Reshaping a minibinder against a bacterial ABC transporter ATPase

A lone tryptophan, set in a loop, stands out among the residues of this site on an ABC transporter ATPase from Pasteurellaceae. The binder was a helical protein of 68 residues, altered in steps that were each compared with the best design so far, the current lead. All structures and effects described here were predicted by computation and judged at the binding interface, not measured.

Target sequence, possibly one domain of the protein: MKSLKIAVLSLVLTACVSKSPQFALPEQVNFDGQTFVKATDNQISEMQQLLYLPQSSEQNPNNWQKGILFFLDKNSQQKSLTERIALREKAFKKQTDTLANVEIVGNELRSEVVYPPTERFNDVQLEVSRGRDLACGFGQMQFSDKRSVSAKKSPNLTAYQSQVAKLAQQFAELPWQIECK

Starting binder: NSDSGLTEEERKELAYQLAEILKAIGGKPISPDEALEILDRIADGDEDAVKEFVKNYPGFEFIELLEV

Here is the predicted structure of the unmutated complex.
């Protein structure tokens, strides 16, 4: 039997006709008392996705707890923040066990998410994100914290909801990292 | 029954990244657990899972990420 291969094809825009402004990211991001550096860089359709991991960590993209993610969407369909928040609200409403708060604050689409553990994911996943319309497309910064849970104790998700709210306040203080050049 | 060549931890991280990508691009976001279910069905050779995924995300193409 051949190994499973999950084929992901990027939607290739015809860039040779014209050049648009380019996304630019820093080499390092300081957050939560740690320095985060790039560990992966993937192109998926018209979006680039990057994972930054703590410099002090093993830099294993398949086994990490804290990460900063960047999503760099060329946004050729010109999807607005209002359209994006509506889609996210609709999707999270269908996820009855997920705790989520989404809102537009100034020029940012912000999300706070707690994914509960399941039979197959034995962690609680905290996520905070900030997305903006930029000259080069849609950019989103995210901090994710995957917290292992003991099999003997059920987590109190209400406590994680307050923790993700505090993380969102902390993440809102991080200077915006995604530039268009 | 197909053998993916991936560890369970690698599959879970792929599922997490897929869920986050779909959420970020504003398609039809799914949870990481839902994404893992899709990947498991595909790994088991369920052609309907592939067709359903392509139908639900028509502006999204996959790049092969799991070259071994």
């Amino acid at each position: 039997m051949k190994s499973l291969k999950i084929a992901v094809l990027s939607l290739v825009l015809t860039a040779c006709v014209s050049k648009s402004p380019q996304f630019a990211l820093p080499e390092q991001v300081n957050f939560d008392g740690q320095t985060f550096v790039k560990a992966t860089d993937n192109q998926i359709s018209e979006m680039q996705q990057l994972l930054y991991l703590p410099q002090s960590s093993e830099q294993n993209p398949n086994n990490w707890q804290k990460g900063i993610l960047f999503f760099l969407d060329k946004n050729s369909q010109q999807k607005s923040l209002t359209e994006r928040i509506a889609l996210r609200e609709k999707a999270f409403k269908k996820q009855t066990d997920t705790l989520a708060n989404v809102e537009i604050v100034g020029n940012e689409l912000r999300s706070e998410v707690v994914y509960p553990p399941t039979e197959r994911f034995n962690d609680v996943q905290l996520e905070v994100s900030r997305g903006r319309d930029l000259a080069c497309g849609f950019g989103q910064m995210q901090f994710s914290d995957k917290r292992s849970v003991s099999a003997k104790k059920s987590p109190n998700l209400t406590a994680y909801q307050s923790q993700v709210a505090k993380l969102a306040q902390q993440f809102a203080e991080l200077p915006w990292q995604i530039e268009c050049k | 029954n197909s053998d993916s060549g991936l560890t369970e931890e690698e599959r879970k991280e792929l599922a997490y990244q897929l869920a986050e990508i779909l959420k970020a691009i504003g398609g039809k976001p799914i949870s990481p657990d839902e994404a893992l279910e899709i990947l498991d069905r595909i790994a088991d050779g369920d052609e309907d899972a592939v067709k359903e995924f392509v139908k639900n995300y028509p502006g999204f193409e996959f790049i092969e990420l799991l070259e071994v």

The starting design, which could not be placed reliably on the target, served as the first lead. The first step swapped binder tyrosine 16 to aspartate and leucine 39 to phenylalanine. Predicted binding was essentially unchanged. Neither new side chain, in the first and second helices respectively, kept a consistent contact with the target, and the starting design remained the lead.

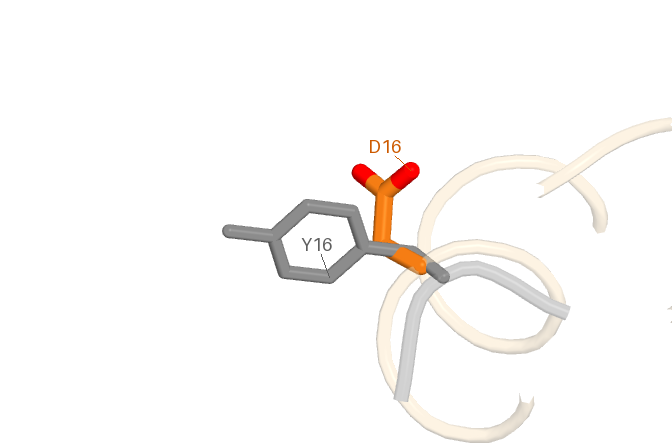
Binder tyrosine 16 to aspartate, with the old side chain gray and the new one orange; target residues are blue in these close-ups, though none is near enough to appear here. Dashes in these pictures mark polar contacts in a single prediction; a bond that most other predictions lack is treated as absent in the text.

Swapping glutamine 17 to glutamate, in the binder's first helix, reduced predicted binding. A neutral amide became a negative charge, but neither version had a dependable pose, so no contact could explain the loss.

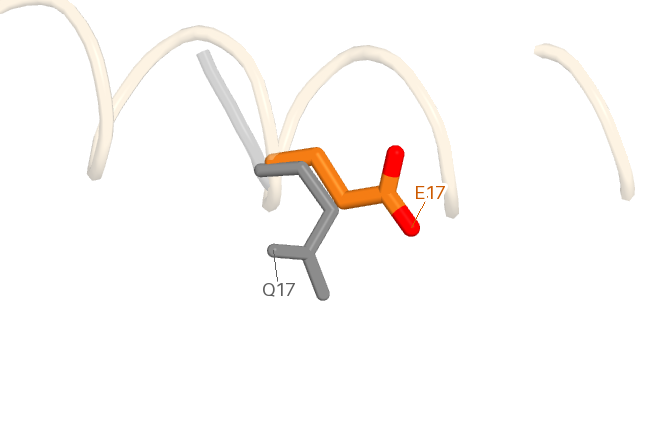
Binder glutamine 17 to glutamate, with no target residue near enough to draw.

The next step combined glutamine 17 to tyrosine, isoleucine 25 to leucine, aspartate 40 to glutamate and phenylalanine 62 to methionine. Predicted binding was reduced. The binder's placement stayed uncertain, and the loss could not be assigned to any one swap.

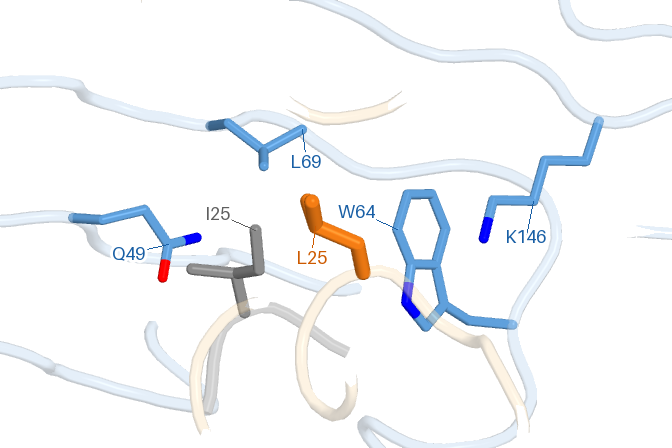
Binder isoleucine 25 to leucine, with target Gln49, Trp64, Leu69 and Lys146.

Serine 4 to asparagine, lysine 12 to glutamine, glutamate 61 to glutamine and isoleucine 63 to serine came together, and predicted binding improved. A credible pose emerged, in which Gln61 of the binder's fourth helix lay against target Phe92 and hydrogen-bonded to target Tyr115. A neutral amide may suit those aromatic neighbors better than a carboxylate, although no variant tested that swap alone. Binder Asn4 only grazed target Ser3, while binder Gln12 and Ser63 found no regular partner. All four swaps entered the current lead.

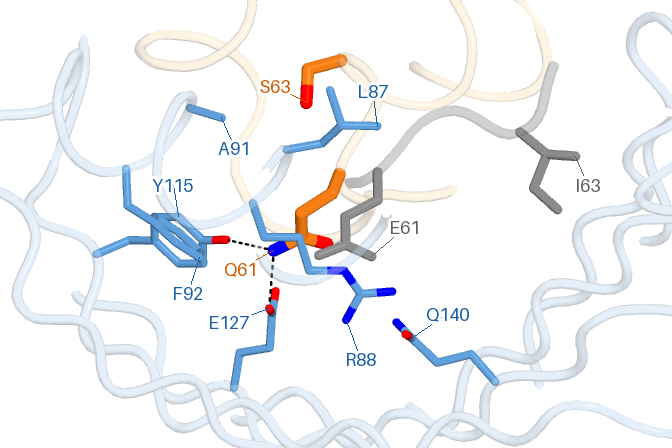
Binder glutamate 61 to glutamine and isoleucine 63 to serine, with target residues including Arg88, Phe92 and Tyr115.

Changing isoleucine 30 to histidine, in a binder loop, sharply reduced predicted binding. Ile30 had made no lasting contact with the target, yet with histidine the pose became unreliable. The contacts did not explain this; perhaps the hydrophobic isoleucine supported the binder's own fold.

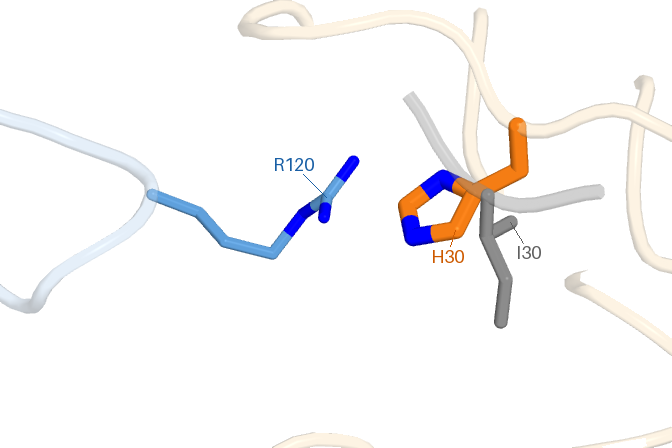
Binder isoleucine 30 to histidine, with target Arg120.

With glycine 26 to leucine, in the same loop, predicted binding was reduced. The glycine had only brushed target Phe121 and Lys146. Leucine rested on Phe121 and hydrogen-bonded through its backbone to Lys146, while the binder shifted and its Lys28 gained a backbone hydrogen bond with target Asn62. These added contacts did not account for the loss. Glycine permits backbone angles that leucine disfavors, which may have mattered more.

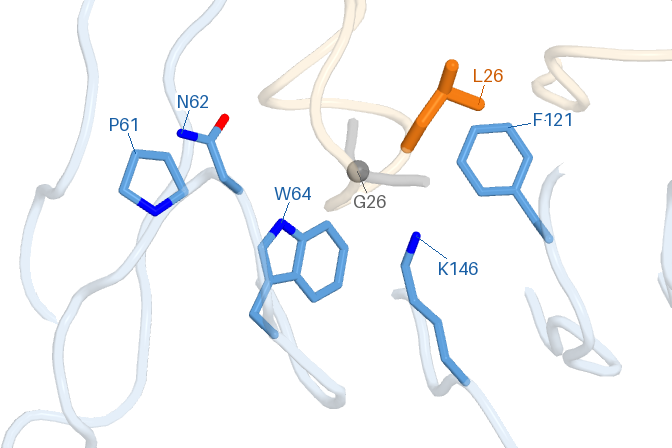
Binder glycine 26 to leucine, with target Pro61, Asn62, Trp64, Phe121 and Lys146.

Glutamate 34 to aspartate, in the binder's second helix, greatly reduced predicted binding. Glu34 had formed a salt bridge with target Arg120, and the variant had no trustworthy pose. Aspartate keeps the charge but is one carbon shorter and less suited to helices, so either lost reach or a less stable helix could have been responsible.

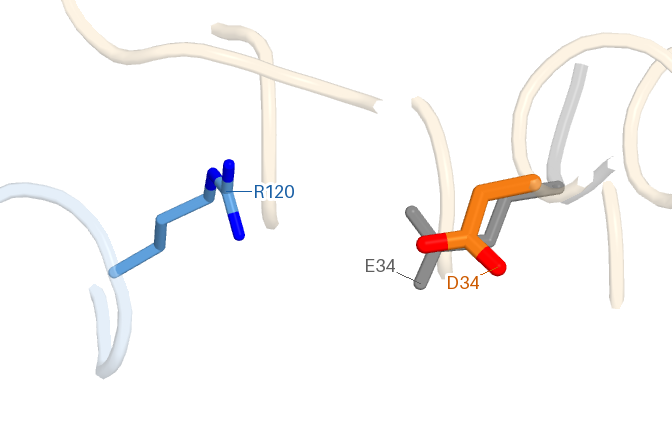
Binder glutamate 34 to aspartate, with target Arg120.

When glutamate 47 to phenylalanine was paired with glutamine 61 to lysine, predicted binding was much reduced. Glu47, in the binder's third helix, had no regular target partner, whereas binder Gln61 had engaged target Phe92 and Tyr115. The variant no longer settled into a clear pose. A lysine near target Arg88 might have been repelled, but the new phenylalanine could also have contributed.

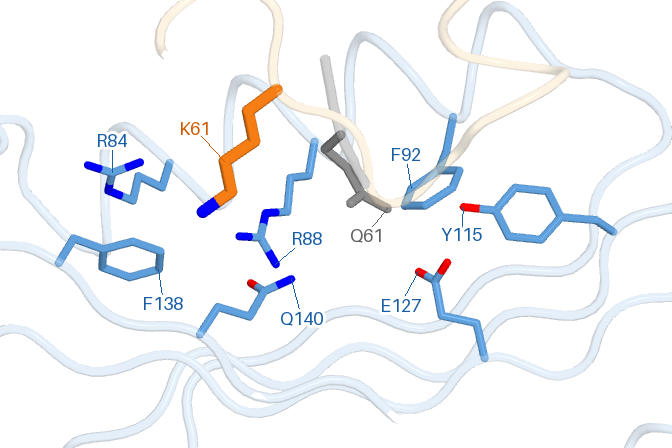
Binder glutamine 61 to lysine, with target residues including Arg84, Arg88, Phe92 and Tyr115.

Phenylalanine 60 to tyrosine, in the fourth helix, reduced predicted binding. The phenylalanine had lacked consistent target contacts. Tyrosine hydrogen-bonded to target Arg88, Ser129 and Gln140 and packed against Arg88, Phe92 and Gln140. The binder also moved, bringing its Gln61 to target Phe71 and Gln142. The richer contacts left the result unexplained, though burying a hydroxyl costs its bonds to water, and the new placement may have fitted less well overall.

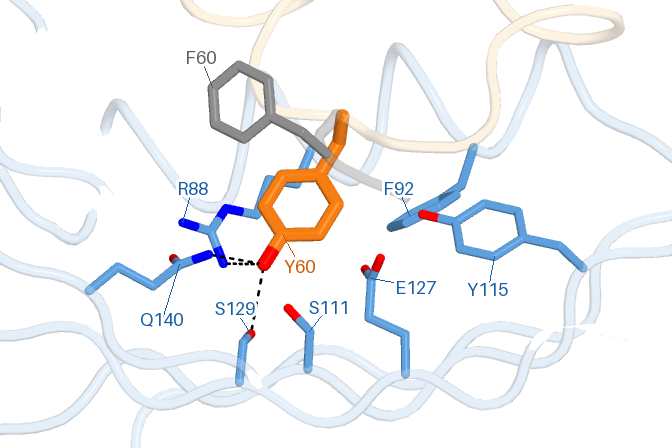
Binder phenylalanine 60 to tyrosine, with target residues including Arg88, Phe92, Ser129 and Gln140.

Lysine 51 to valine together with phenylalanine 62 to leucine improved predicted binding. Binder position 51, in the third helix, only skimmed target Lys94 before and after, but valine removed a positive charge beside that lysine. Binder Leu62 lightly touched the hydrophobic target residues Ile44 and Met47, where phenylalanine had held no contact. The pose shifted and hydrogen bonds appeared, from binder Gln17 to the backbone of target Ser45, and from the backbones of binder Ile21 and Gly26 to target Gln49 and Arg120 respectively. Either swap could have driven this, and both were carried forward.

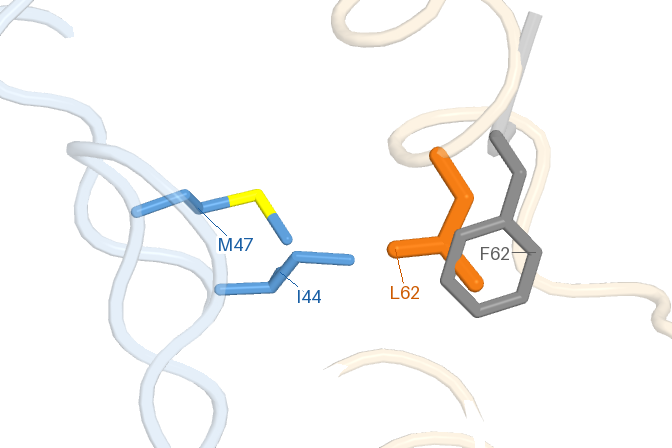
Binder phenylalanine 62 to leucine, with target Ile44 and Met47.

Proline 58 to arginine, in the loop before the binder's fourth helix, greatly improved predicted binding. Proline had rested on target Tyr115 and Phe121. Arginine kept that packing, extended it to target Gln125, and formed a salt bridge with target Asp123. It also hydrogen-bonded to Gln125 and to the backbones of target Pro116 and Asp123. Its long chain and charged tip seemed well matched to aromatic rings bordered by oxygen atoms, despite the like charge of target Lys146 nearby.

Elsewhere, binder Val54 and Leu62 gained packing on target Phe92 and Met47 respectively. Binder Gln17, Gly26 and Val50 gave up contacts with target Gln43, Arg120 and Lys94, in that order. Arg58 joined the current lead.

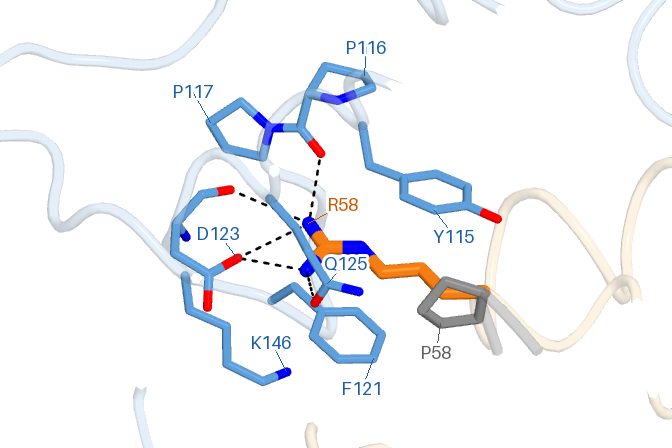
Binder proline 58 to arginine, with target residues including Tyr115, Pro116, Phe121, Asp123 and Gln125.

The following step made the swaps glycine 26 to aspartate, asparagine 56 to aspartate, tyrosine 57 to leucine and arginine 58 to glutamate. Predicted binding was severely reduced. Binder Gly26, Asn56 and Tyr57 had all touched target Arg120, and the variant had no reliable placement. Reversing the charge at binder position 58, beside target Asp123, was a plausible cause, but it could not be separated from the other swaps.

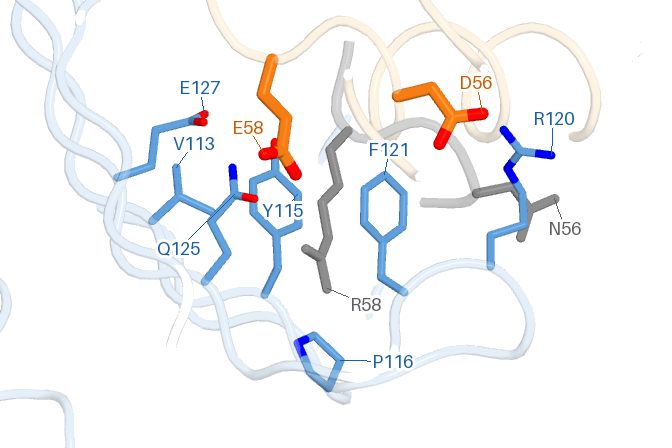
Binder arginine 58 to glutamate and asparagine 56 to aspartate, with target residues including Tyr115, Arg120, Phe121 and Gln125.

Isoleucine 21 to alanine, in the first helix, improved predicted binding. Isoleucine had packed against target Asn42, Ile44 and Gln49; alanine kept only the backbone hydrogen bond to Gln49. Binder Gln17 regained target Gln43, binder Leu62 traded target Met47 for Ile44, and the backbone of binder Glu67 bonded to target Lys79. Binder Asn56 lost its bond to target Arg120, while binder Arg58 no longer sat close to target Lys146. The smaller side chain probably let the helices seat more comfortably, and it was kept in the current lead.

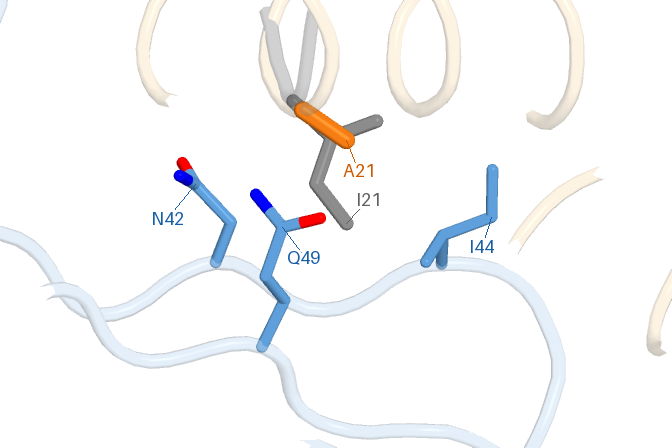
Binder isoleucine 21 to alanine, with target Asn42, Ile44 and Gln49.

Alanine 24 to serine, one helical turn along, left predicted binding about the same. Both residues packed on target Leu51 and made a backbone hydrogen bond to target Trp64. Serine replaced packing on target Thr40 with hydrogen bonds to Thr40 and Asn42, which may only have repaid the cost of taking its hydroxyl out of water. Alanine stayed.

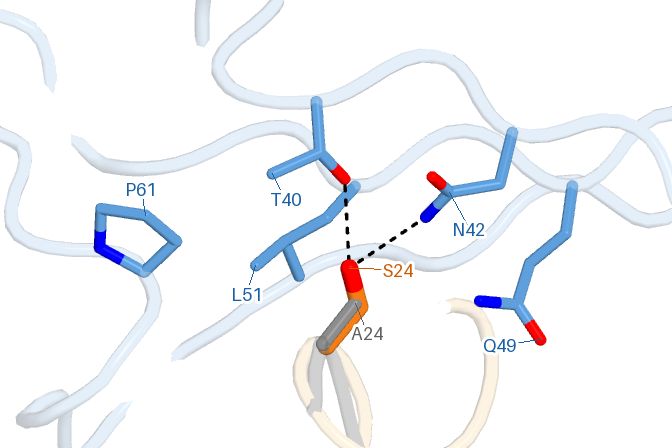
Binder alanine 24 to serine, with target residues including Thr40, Asn42 and Leu51.

Glutamine 17 to glutamate was then tried on the current lead, and predicted binding was effectively unchanged. Glutamate kept the contact with target Ile44 and the hydrogen bond to the backbone of target Ser45, but lost the packing on target Gln43. The same swap had hurt the starting design, so its effect evidently depended on the rest of the binder. Glutamine was retained.

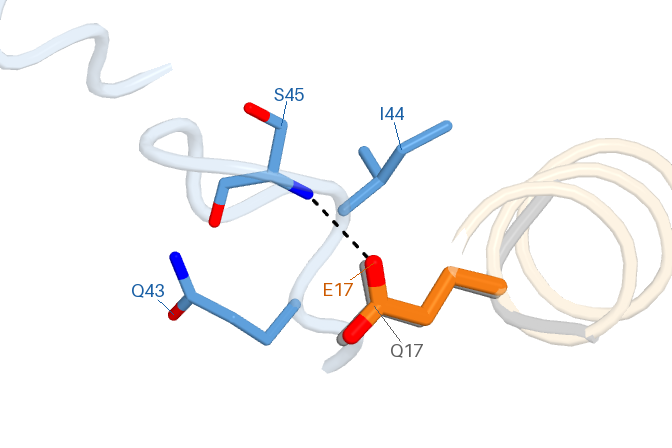
Binder glutamine 17 to glutamate, with target Gln43, Ile44 and Ser45.

After glycine 59 to serine and leucine 65 to glutamate, predicted binding held roughly level. Binder Ser59 just reached target Tyr115. In the fourth helix, Leu65 had covered target Ile44 and Met47; glutamate lay against Ser45 and Met47 and hydrogen-bonded to Ser45 and the backbone of target Glu46. However, it brought negative charge near target Glu46 and Asp73. Binder Leu66 picked up Ile44, while binder Lys28 and Lys55 lost contacts with target Arg120 and Gln95 respectively. Gains and losses appeared to cancel, and neither swap was adopted.

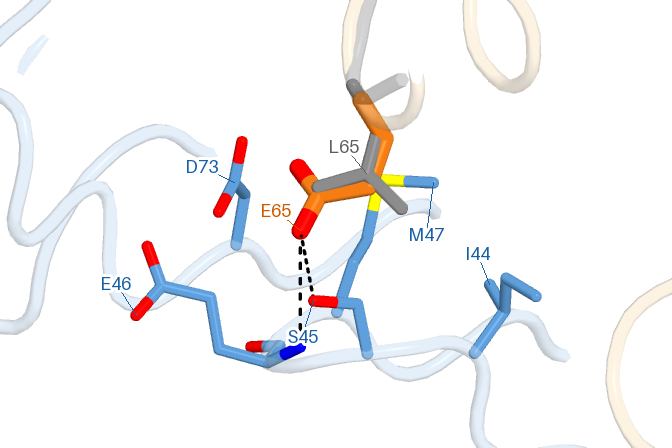
Binder leucine 65 to glutamate, with target Ile44, Ser45, Glu46, Met47 and Asp73.

Alanine 24 to aspartate, valine 54 to asparagine, arginine 58 to tyrosine and phenylalanine 60 to aspartate were made at once, and predicted binding was steeply reduced. No convincing pose remained. Polar groups replaced binder Ala24 against target Leu51, and binder Val54 and Phe60 against target Phe92, while tyrosine could not reproduce the salt bridge to target Asp123. Any of these could have contributed.

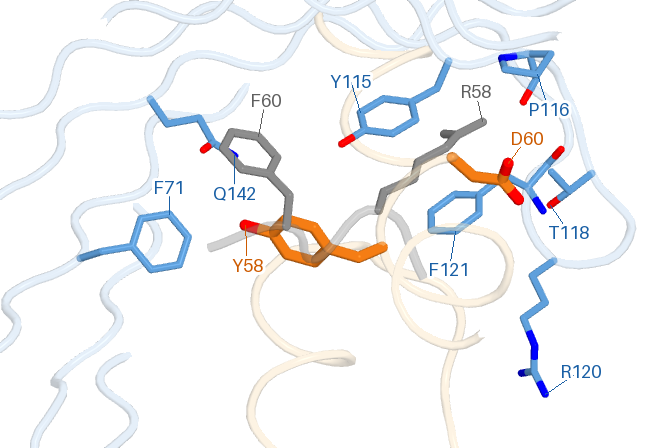
Binder arginine 58 to tyrosine and phenylalanine 60 to aspartate, with target residues including Phe71, Tyr115, Arg120 and Phe121.

The best design overall was the lead obtained with isoleucine 21 to alanine, which also carried Asn4, Gln12, Val51, Arg58, Gln61, Leu62 and Ser63. Its predicted binding was greatly improved over the start, and its interface was modelled with confidence.

Final binder: NSDNGLTEEERQELAYQLAEALKAIGGKPISPDEALEILDRIADGDEDAVVEFVKNYRGFQLSELLEV

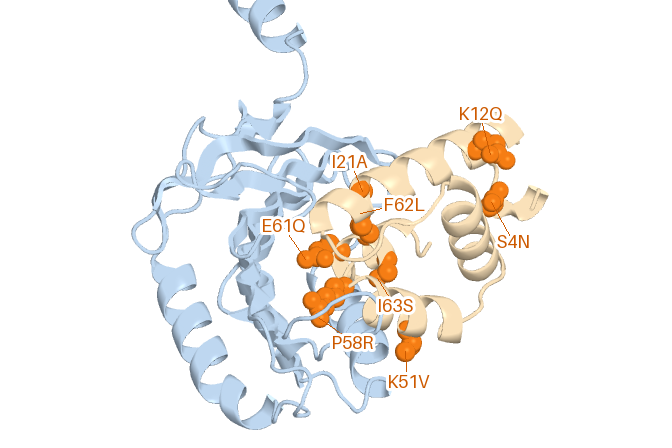
The final complex, with the target pale blue, the binder pale orange and side chains that differ from the start as orange spheres.

The predictions favored, most clearly, arginine at binder position 58, lying against target Tyr115 and Phe121 and pairing with target Asp123. They also favored small side chains where the first helix met the target's strands: alanine at 21, and alanine or serine at 24.

In the final model, nonpolar residues covered two patches. Binder Leu14, Leu18, Leu62 and Leu65 gathered on target Ile44, while binder Val51, Val54 and Phe60 covered target Ala91 and Phe92. Binder Gln61 packed on target Phe71, and glutamine or glutamate at binder position 17 could bond to the backbone of target Ser45. Acidic residues met the target's basic helix, binder Glu64 pairing with Arg84 and Arg88 and binder Asp48 with Lys94. Binder Lys28 and Tyr57 held target Arg120. Many of these contacts were never tested singly.

The predictions argued against leucine at binder position 26, histidine at 30, aspartate at 34 and tyrosine at 60, each tested alone on an earlier lead, and against combinations that removed Arg58 or put lysine at 61. Extra hydrogen bonds alone did not reliably improve predicted binding, and trimming a side chain could serve better than adding contacts.